User: The target is a bacterial DUF4276 family protein: MSQIVTVGFITEGTTDVRFLSGIIRRTFEDLTWECQQAIEVYPPMALAVSKLGLTFSDYVLEAAKSAETDKLMVLCVHTDADDDSDTETFNNRIAPAFVYTRLKLAPQINPNMVAIVPVRMTEAWMLADKDALKAEIGTDKTDAQLGLIRSPESVADPKETIKEAIRLAFDHRARRSRNQVSISDLYEPLGAIVSLERLALLPSYQKFKEAVREAFRRLNYLH

The starting design is a 65-residue minibinder: MSSSGGGDEAIRRAINAEYSRLYPMLEALFDERDSYPFGGPEWERVHAEAERLFERFMEVLKLSQ

In silico complex, binder last:
Amino acid sequence: MSQIVTVGFITEGTTDVRFLSGIIRRTFEDLTWECQQAIEVYPPMALAVSKLGLTFSDYVLEAAKSAETDKLMVLCVHTDADDDSDTETFNNRIAPAFVYTRLKLAPQINPNMVAIVPVRMTEAWMLADKDALKAEIGTDKTDAQLGLIRSPESVADPKETIKEAIRLAFDHRARRSRNQVSISDLYEPLGAIVSLERLALLPSYQKFKEAVREAFRRLNYLH
Amino acid sequence: MSSSGGGDEAIRRAINAEYSRLYPMLEALFDERDSYPFGGPEWERVHAEAERLFERFMEVLKLSQ
Repeated sequence: MSQIVTVGFITEGTTDVRFLSGIIRRTFEDLTWECQQAIEVYPPMALAVSKLGLTFSDYVLEAAKSAETDKLMVLCVHTDADDDSDTETFNNRIAPAFVYTRLKLAPQINPNMVAIVPVRMTEAWMLADKDALKAEIGTDKTDAQLGLIRSPESVADPKETIKEAIRLAFDHRARRSRNQVSISDLYEPLGAIVSLERLALLPSYQKFKEAVREAFRRLNYLH
Repeated sequence: MSSSGGGDEAIRRAINAEYSRLYPMLEALFDERDSYPFGGPEWERVHAEAERLFERFMEVLKLSQ
């Protein structure tokens, strides 16, 4: 008999939803290959939880309540690092929120909570697969021509790096083209096609994937 | 006119070290609490211990802000 896994998630912004929905689903599906049984991954649910008037810890608490109402087995919690350290963001925002939630919701709710903390911003993960990025921009220019030669997590401003790559892809000739993309066009398609093998070279993604493995272990899907 | 964050960086490192010490202790307390029946004396005792350790954890967080 096949098992299921149901996943909810919260993010800081709407562009994060468009990209991360695909990454979450594909990461969970990839990990089912490590399991001893057939597991169906349901489409991740972006939870409609208002942040208005809430601390981050209260926002996570409300997301966990919403996940329980919807019978979701795993809750993914996204926040940007806003600096060069996903470890400090985990320690200062994620860990307090998770501990707070486990104190406030015992015993009614015990969700498997998983953190998603890209270094600086979600766009660092979009830079992990430069071939996918170039294909979605619609350019055959090289990484060097587009300013895409740095490691994604060493880039100070990944969003501006992508915007500059778009500008360079559509230089003098591109100004005459009506096919120029904007960065807002890239989030959803890249969520669907960014190579998970290339993402796995990023320490911040490795931490997310390992947290998903731990959630599978707590569900007894992985040993 | 300039400001240096040298002292602030040392404080941040000390706070992060304290989190690295406290967080596994909290996780262990939650695992122990949840091994007991809800509302029993062992559950309540361990839950209260977790609450006290969380208060210490939050005092460390206040120092980072």

Where do they meet?

Reply: The binder's two helices lie against a mostly helical stretch of the target, from Glu88 to the loop at Pro107. Binder Tyr23, Leu26, Phe30, Phe54 and Phe57 cover a hydrophobic patch that includes target Ala95, Pro96, Val99 and Leu103. Polar binder residues meet target Glu88 at one end and Arg102 toward the other. Every structure and outcome here is computed rather than measured.

User: How does I15R+F54L compare with the start?

Reply: It is far inferior by the score. Binder Ile15 has no stable contact, but Phe54, on helix 2, rests against target Val99, Tyr100 and Leu103. The variant cannot be placed reliably. Leucine may cover that patch too thinly, though either mutation could be responsible.

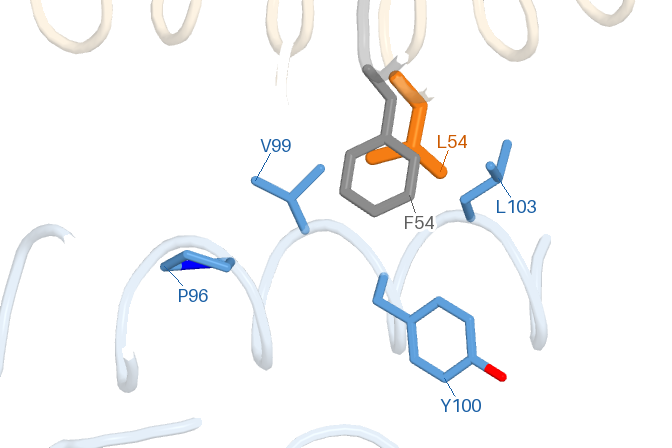
F54L beside target Pro96, Val99, Tyr100 and Leu103, with the old side chain gray, the new one orange and target residues blue. The close-ups each come from a single predicted structure, whose polar contacts are dashed; the text counts only contacts that most of the models share.

User: What about R12I+W43I?

Reply: By the score, this design is far inferior to the start. Binder Arg12 only grazes target Glu88, and Trp43 has no consistent partner, so the old contacts explain little. No trustworthy pose emerges to show new ones.

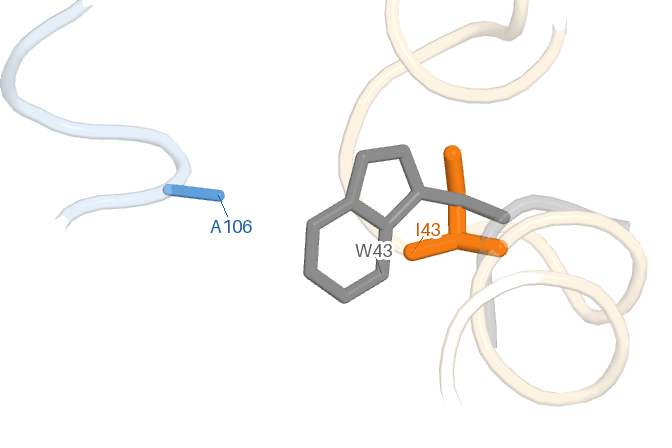
W43I near target Ala106, with the variant laid onto the earlier pose.

User: And F38A+F54M?

Reply: The pair is far inferior to the start, and its placement is uncertain. It removes two binder rings: Phe38, in the loop, from target Pro107, and Phe54 from the hydrophobic patch. Flexible methionine may substitute poorly for a flat ring, but this design alone cannot separate the mutations.

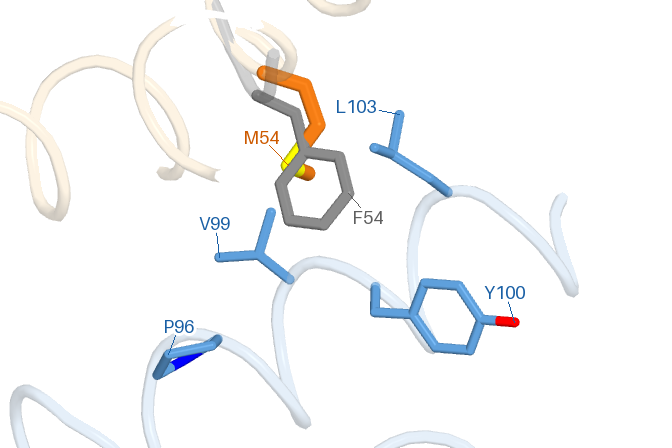
F54M among target Pro96, Val99, Tyr100 and Leu103, with the variant overlaid on the earlier pose.

User: What does R33M+F54I do?

Reply: It is far inferior by the score, with no dependable pose. Methionine cannot reproduce the hydrogen bond from binder Arg33 to the backbone of target Arg102. Isoleucine joins leucine and methionine as a replacement for binder Phe54 in a poor design, suggesting that hydrophobicity alone is insufficient there, although each comes with another mutation.

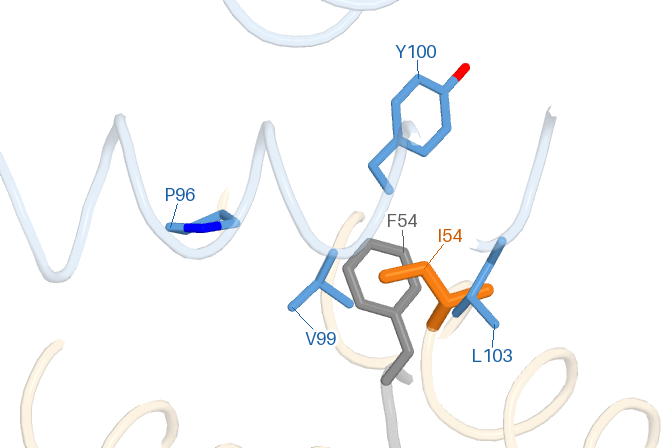
F54I beside target Pro96, Val99, Tyr100 and Leu103.

User: How does Y19E+R33M fare?

Reply: The score rates it inferior, so the start remains the working design. Besides losing Arg33, the binder trades Tyr19, which lies against target Asn91, for a carboxylate that may be costly to shield from water. Without a reliable pose, that remains a guess.

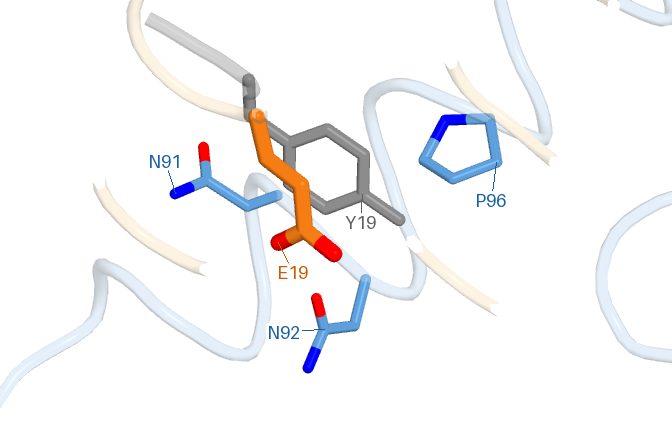
Y19E near target Asn91, Asn92 and Pro96.

User: What happens with F38R+E51V?

Reply: The result is far inferior to the working design and has no settled position on the target. A long, charged side chain replaces the binder ring on target Pro107. Binder Glu51, which brushes target Leu103, becomes valine, a poorer helix former. Either change could hurt.

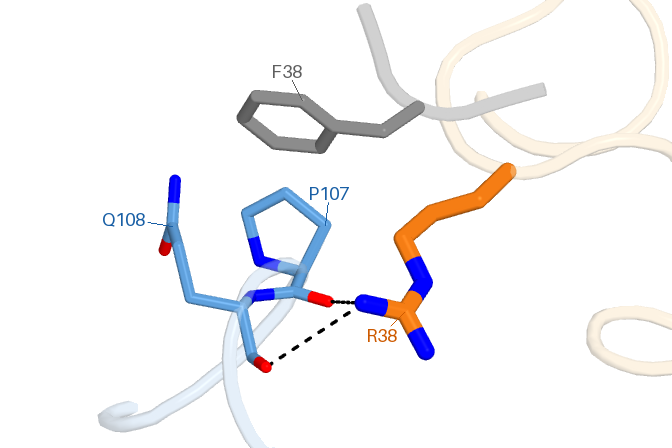
F38R beside target Pro107 and Gln108.

User: And F38A alone?

Reply: It is far superior by the score and becomes the working design. Binder Ala38 hardly reaches target Pro107, but binder Arg33 gains a hydrogen bond to target Asn110, and binder Glu51 settles against target Leu103. The salt bridge from binder Asp31 to target Arg102 disappears. A smaller loop residue may let the surrounding helices seat better. This also points to F54M as the harmful part of F38A+F54M.

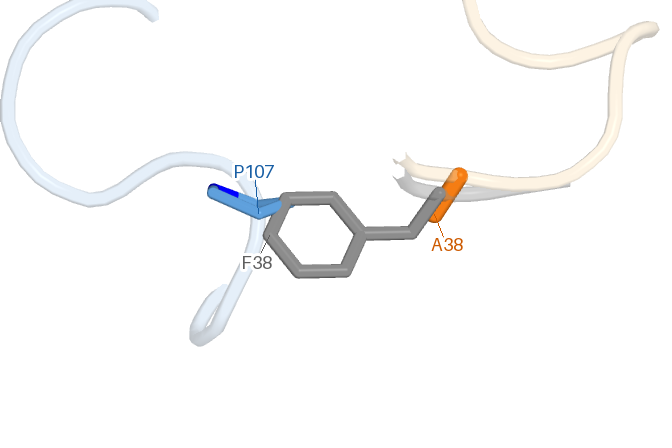
F38A near target Pro107, with the old binder laid onto the new pose.

User: What comes of adding P24A+F30E?

Reply: This design is superior by the score, and both mutations carry forward. Binder Phe30 covers target Val99, Arg102 and Leu103, whereas Glu30 lies against Arg102 alone and forms a salt bridge with it. Binder Arg33 loses its hydrogen bond to that arginine's backbone, but also an unfavorable approach to its positive charge. Binder position 24 has no lasting target contact either way, though replacing proline may steady helix 1. Neither mutation can take sole credit.

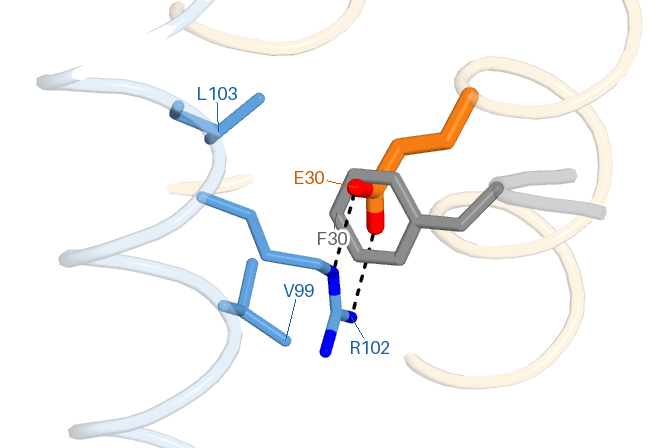
F30E beside target Val99, Arg102 and Leu103.

User: How about E30Q+H47S?

Reply: It is about level by the score, so the working design stays. Binder Gln30 gives up the salt bridge but touches target Arg102 and Leu103, hydrogen bonding to the latter's backbone. Binder Ser47 loses the packing and backbone hydrogen bond that His47 makes with Leu103. Binder Asp31 and Asp34 gain salt bridges to Arg102, so gains and losses may cancel.

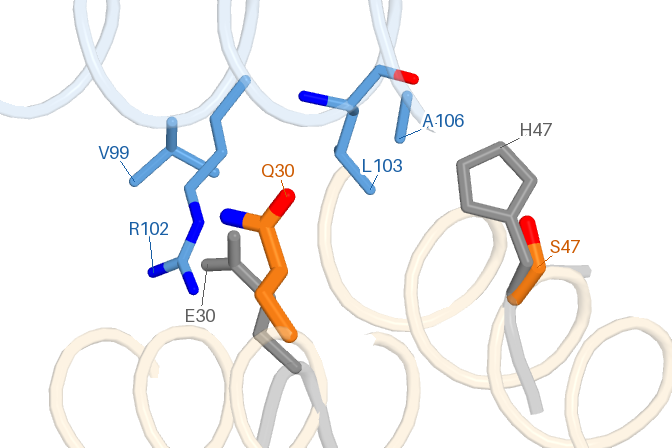
E30Q+H47S near target Val99, Arg102, Leu103 and Ala106.

User: What does A50W give?

Reply: A far inferior design by the score. Binder Ala50, on helix 2, just reaches target Leu103. Tryptophan probably needs more room than that gap offers, though there is no credible pose to confirm crowding.

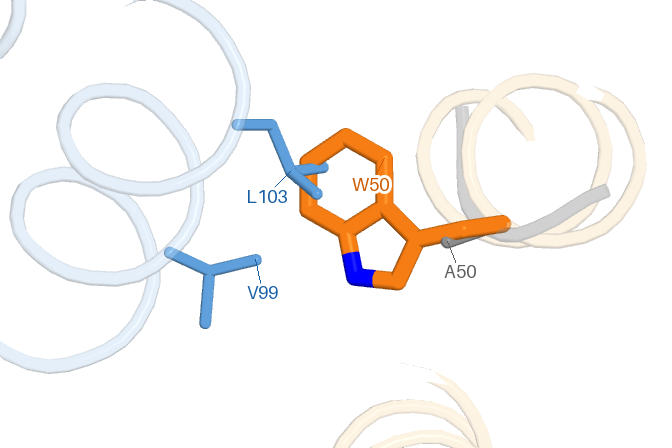
A50W near target Val99 and Leu103, with the variant superimposed on the earlier pose.

User: And L26F?

Reply: By the score it is inferior to the working design. Both side chains lie against target Val99. Binder Tyr23 gains contacts with target Asn91 and Pro96, while binder Tyr19 loses a hydrogen bond to the Asn91 backbone. The larger ring may shift its neighbors into a less favorable fit.

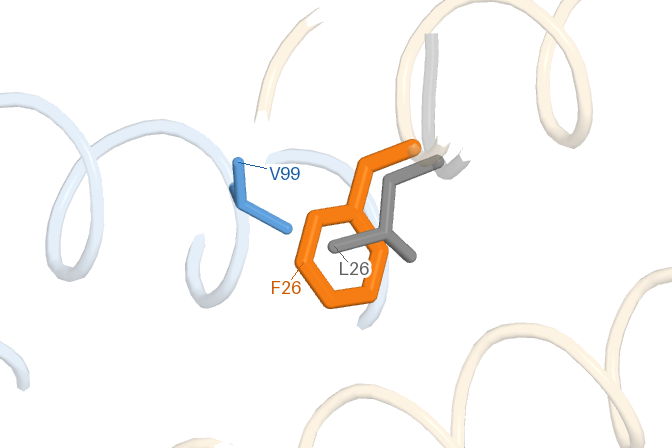
L26F against target Val99.

User: What about L26F+A38Y?

Reply: Together they are far inferior by the score. Binder Phe26 still meets target Val99, and binder Tyr19 again loses its hydrogen bond. Binder Tyr38 rests on target Pro107, as Ala38 does in the working design, and adds a hydrogen bond to target Gln108. Binder Arg12 also pairs with target Glu88. Despite these gains, the drop exceeds that of L26F alone, suggesting again that bulk suits position 38 poorly.

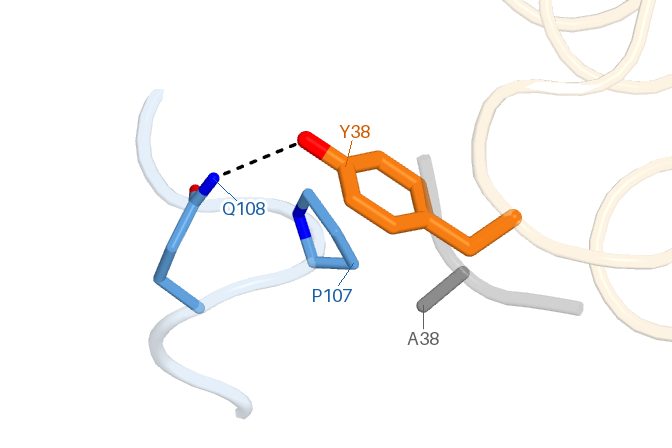
A38Y beside target Pro107 and Gln108.

User: How does Y19G+E30P come out?

Reply: Far inferior to the working design. Binder Gly19 loses tyrosine's contacts with target Asn91, binder Pro30 touches target Arg102 without a salt bridge, and binder Leu61 leaves target Asn92. Glycine and proline both tend to destabilize helices, so helix 1 itself may suffer.

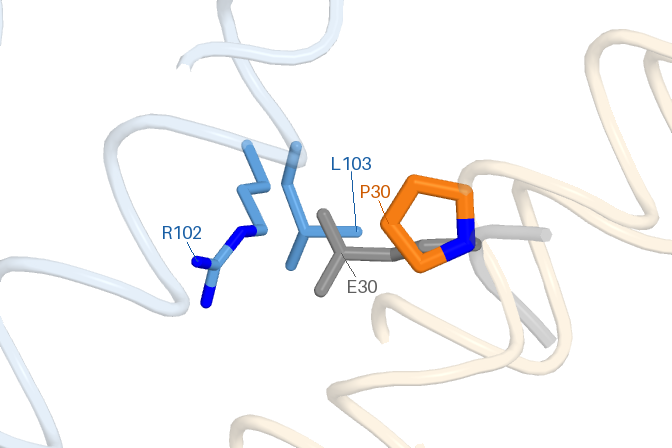
E30P near target Arg102 and Leu103, with the old binder overlaid on the new pose.

User: And Y19L+E30F?

Reply: The score rates this pair superior, making it the working design. Restored binder Phe30 trades the salt bridge for coverage of target Val99, Arg102 and Leu103. Binder Leu19 stays against target Asn91 without tyrosine's hydrogen bond, while binder Asn16 gains hydrogen bonds to Asn91 and binder Arg12 a salt bridge to target Glu88. Binder Ala38 and Met58 lose their packing on target Pro107 and Pro96, respectively. Leucine may let helix 1 sit closer, but the two effects are not separated.

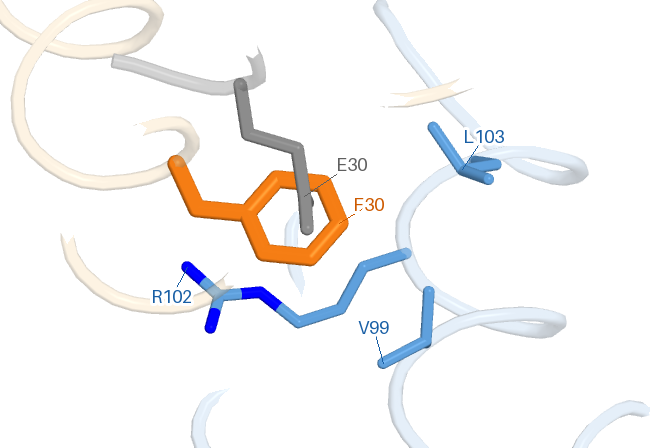
E30F beside target Val99, Arg102 and Leu103.

User: What does F30I change?

Reply: The score is about the same, and Phe30 is kept. Binder Ile30 touches target Arg102 and Leu103 but no longer Val99. Binder Asp31 gains a salt bridge to Arg102, while binder Arg33 loses its hydrogen bond to target Asn110. A ring seems optional here.

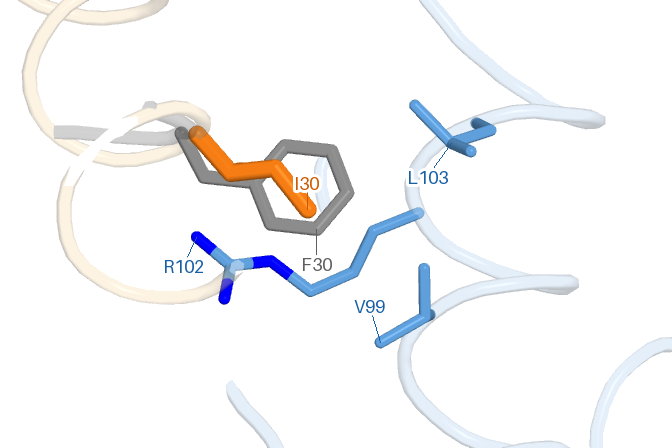
F30I beside target Val99, Arg102 and Leu103.

User: Which design is best overall?

Reply: The one carrying Y19L+P24A+F38A, which is far superior to the start by the score and has a confidently predicted interface: MSSSGGGDEAIRRAINAELSRLYAMLEALFDERDSYPAGGPEWERVHAEAERLFERFMEVLKLSQ

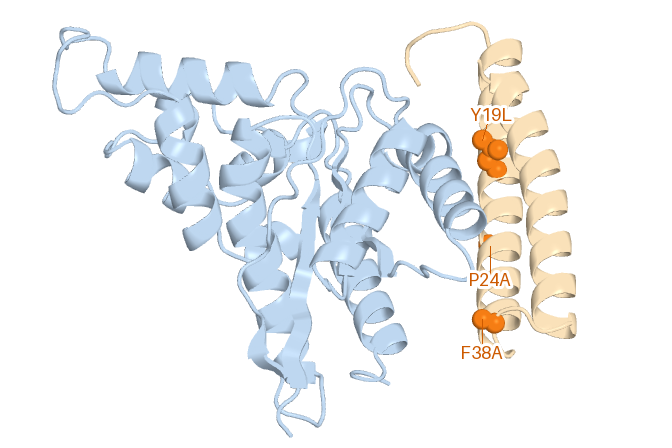
The whole final complex, with the target pale blue, the binder pale orange and side chains that differ from the start as orange spheres.

User: What does this target want from a binder?

Reply: The predictions favor a hydrophobic center with polar edges. Binder Phe54 spans target Pro96, Val99, Tyr100 and Leu103, and appears to need its ring. Around it, aromatic Tyr23 and Phe57 and aliphatic Leu26 and Leu61 on the binder extend the packing. Binder position 30 is more permissive: phenylalanine and isoleucine perform alike, and glutamate and glutamine appear in competitive designs.

At one edge, binder Arg12 pairs with target Glu88, while binder Asn16, Leu19 and Ser20 surround target Asn91. At the other, binder Arg33 and Asp34 make polar contacts with target Arg102 and Asn110, and binder Trp43 lies against target Ala106 and Pro107.

Within the binder, the clearest predicted gain comes from a small residue at loop position 38, and alanine at 24 may help by supporting the helix. The predictions disfavor added bulk at 26, 38 and 50, nonaromatic replacements at 54, and glycine at 19 combined with proline at 30.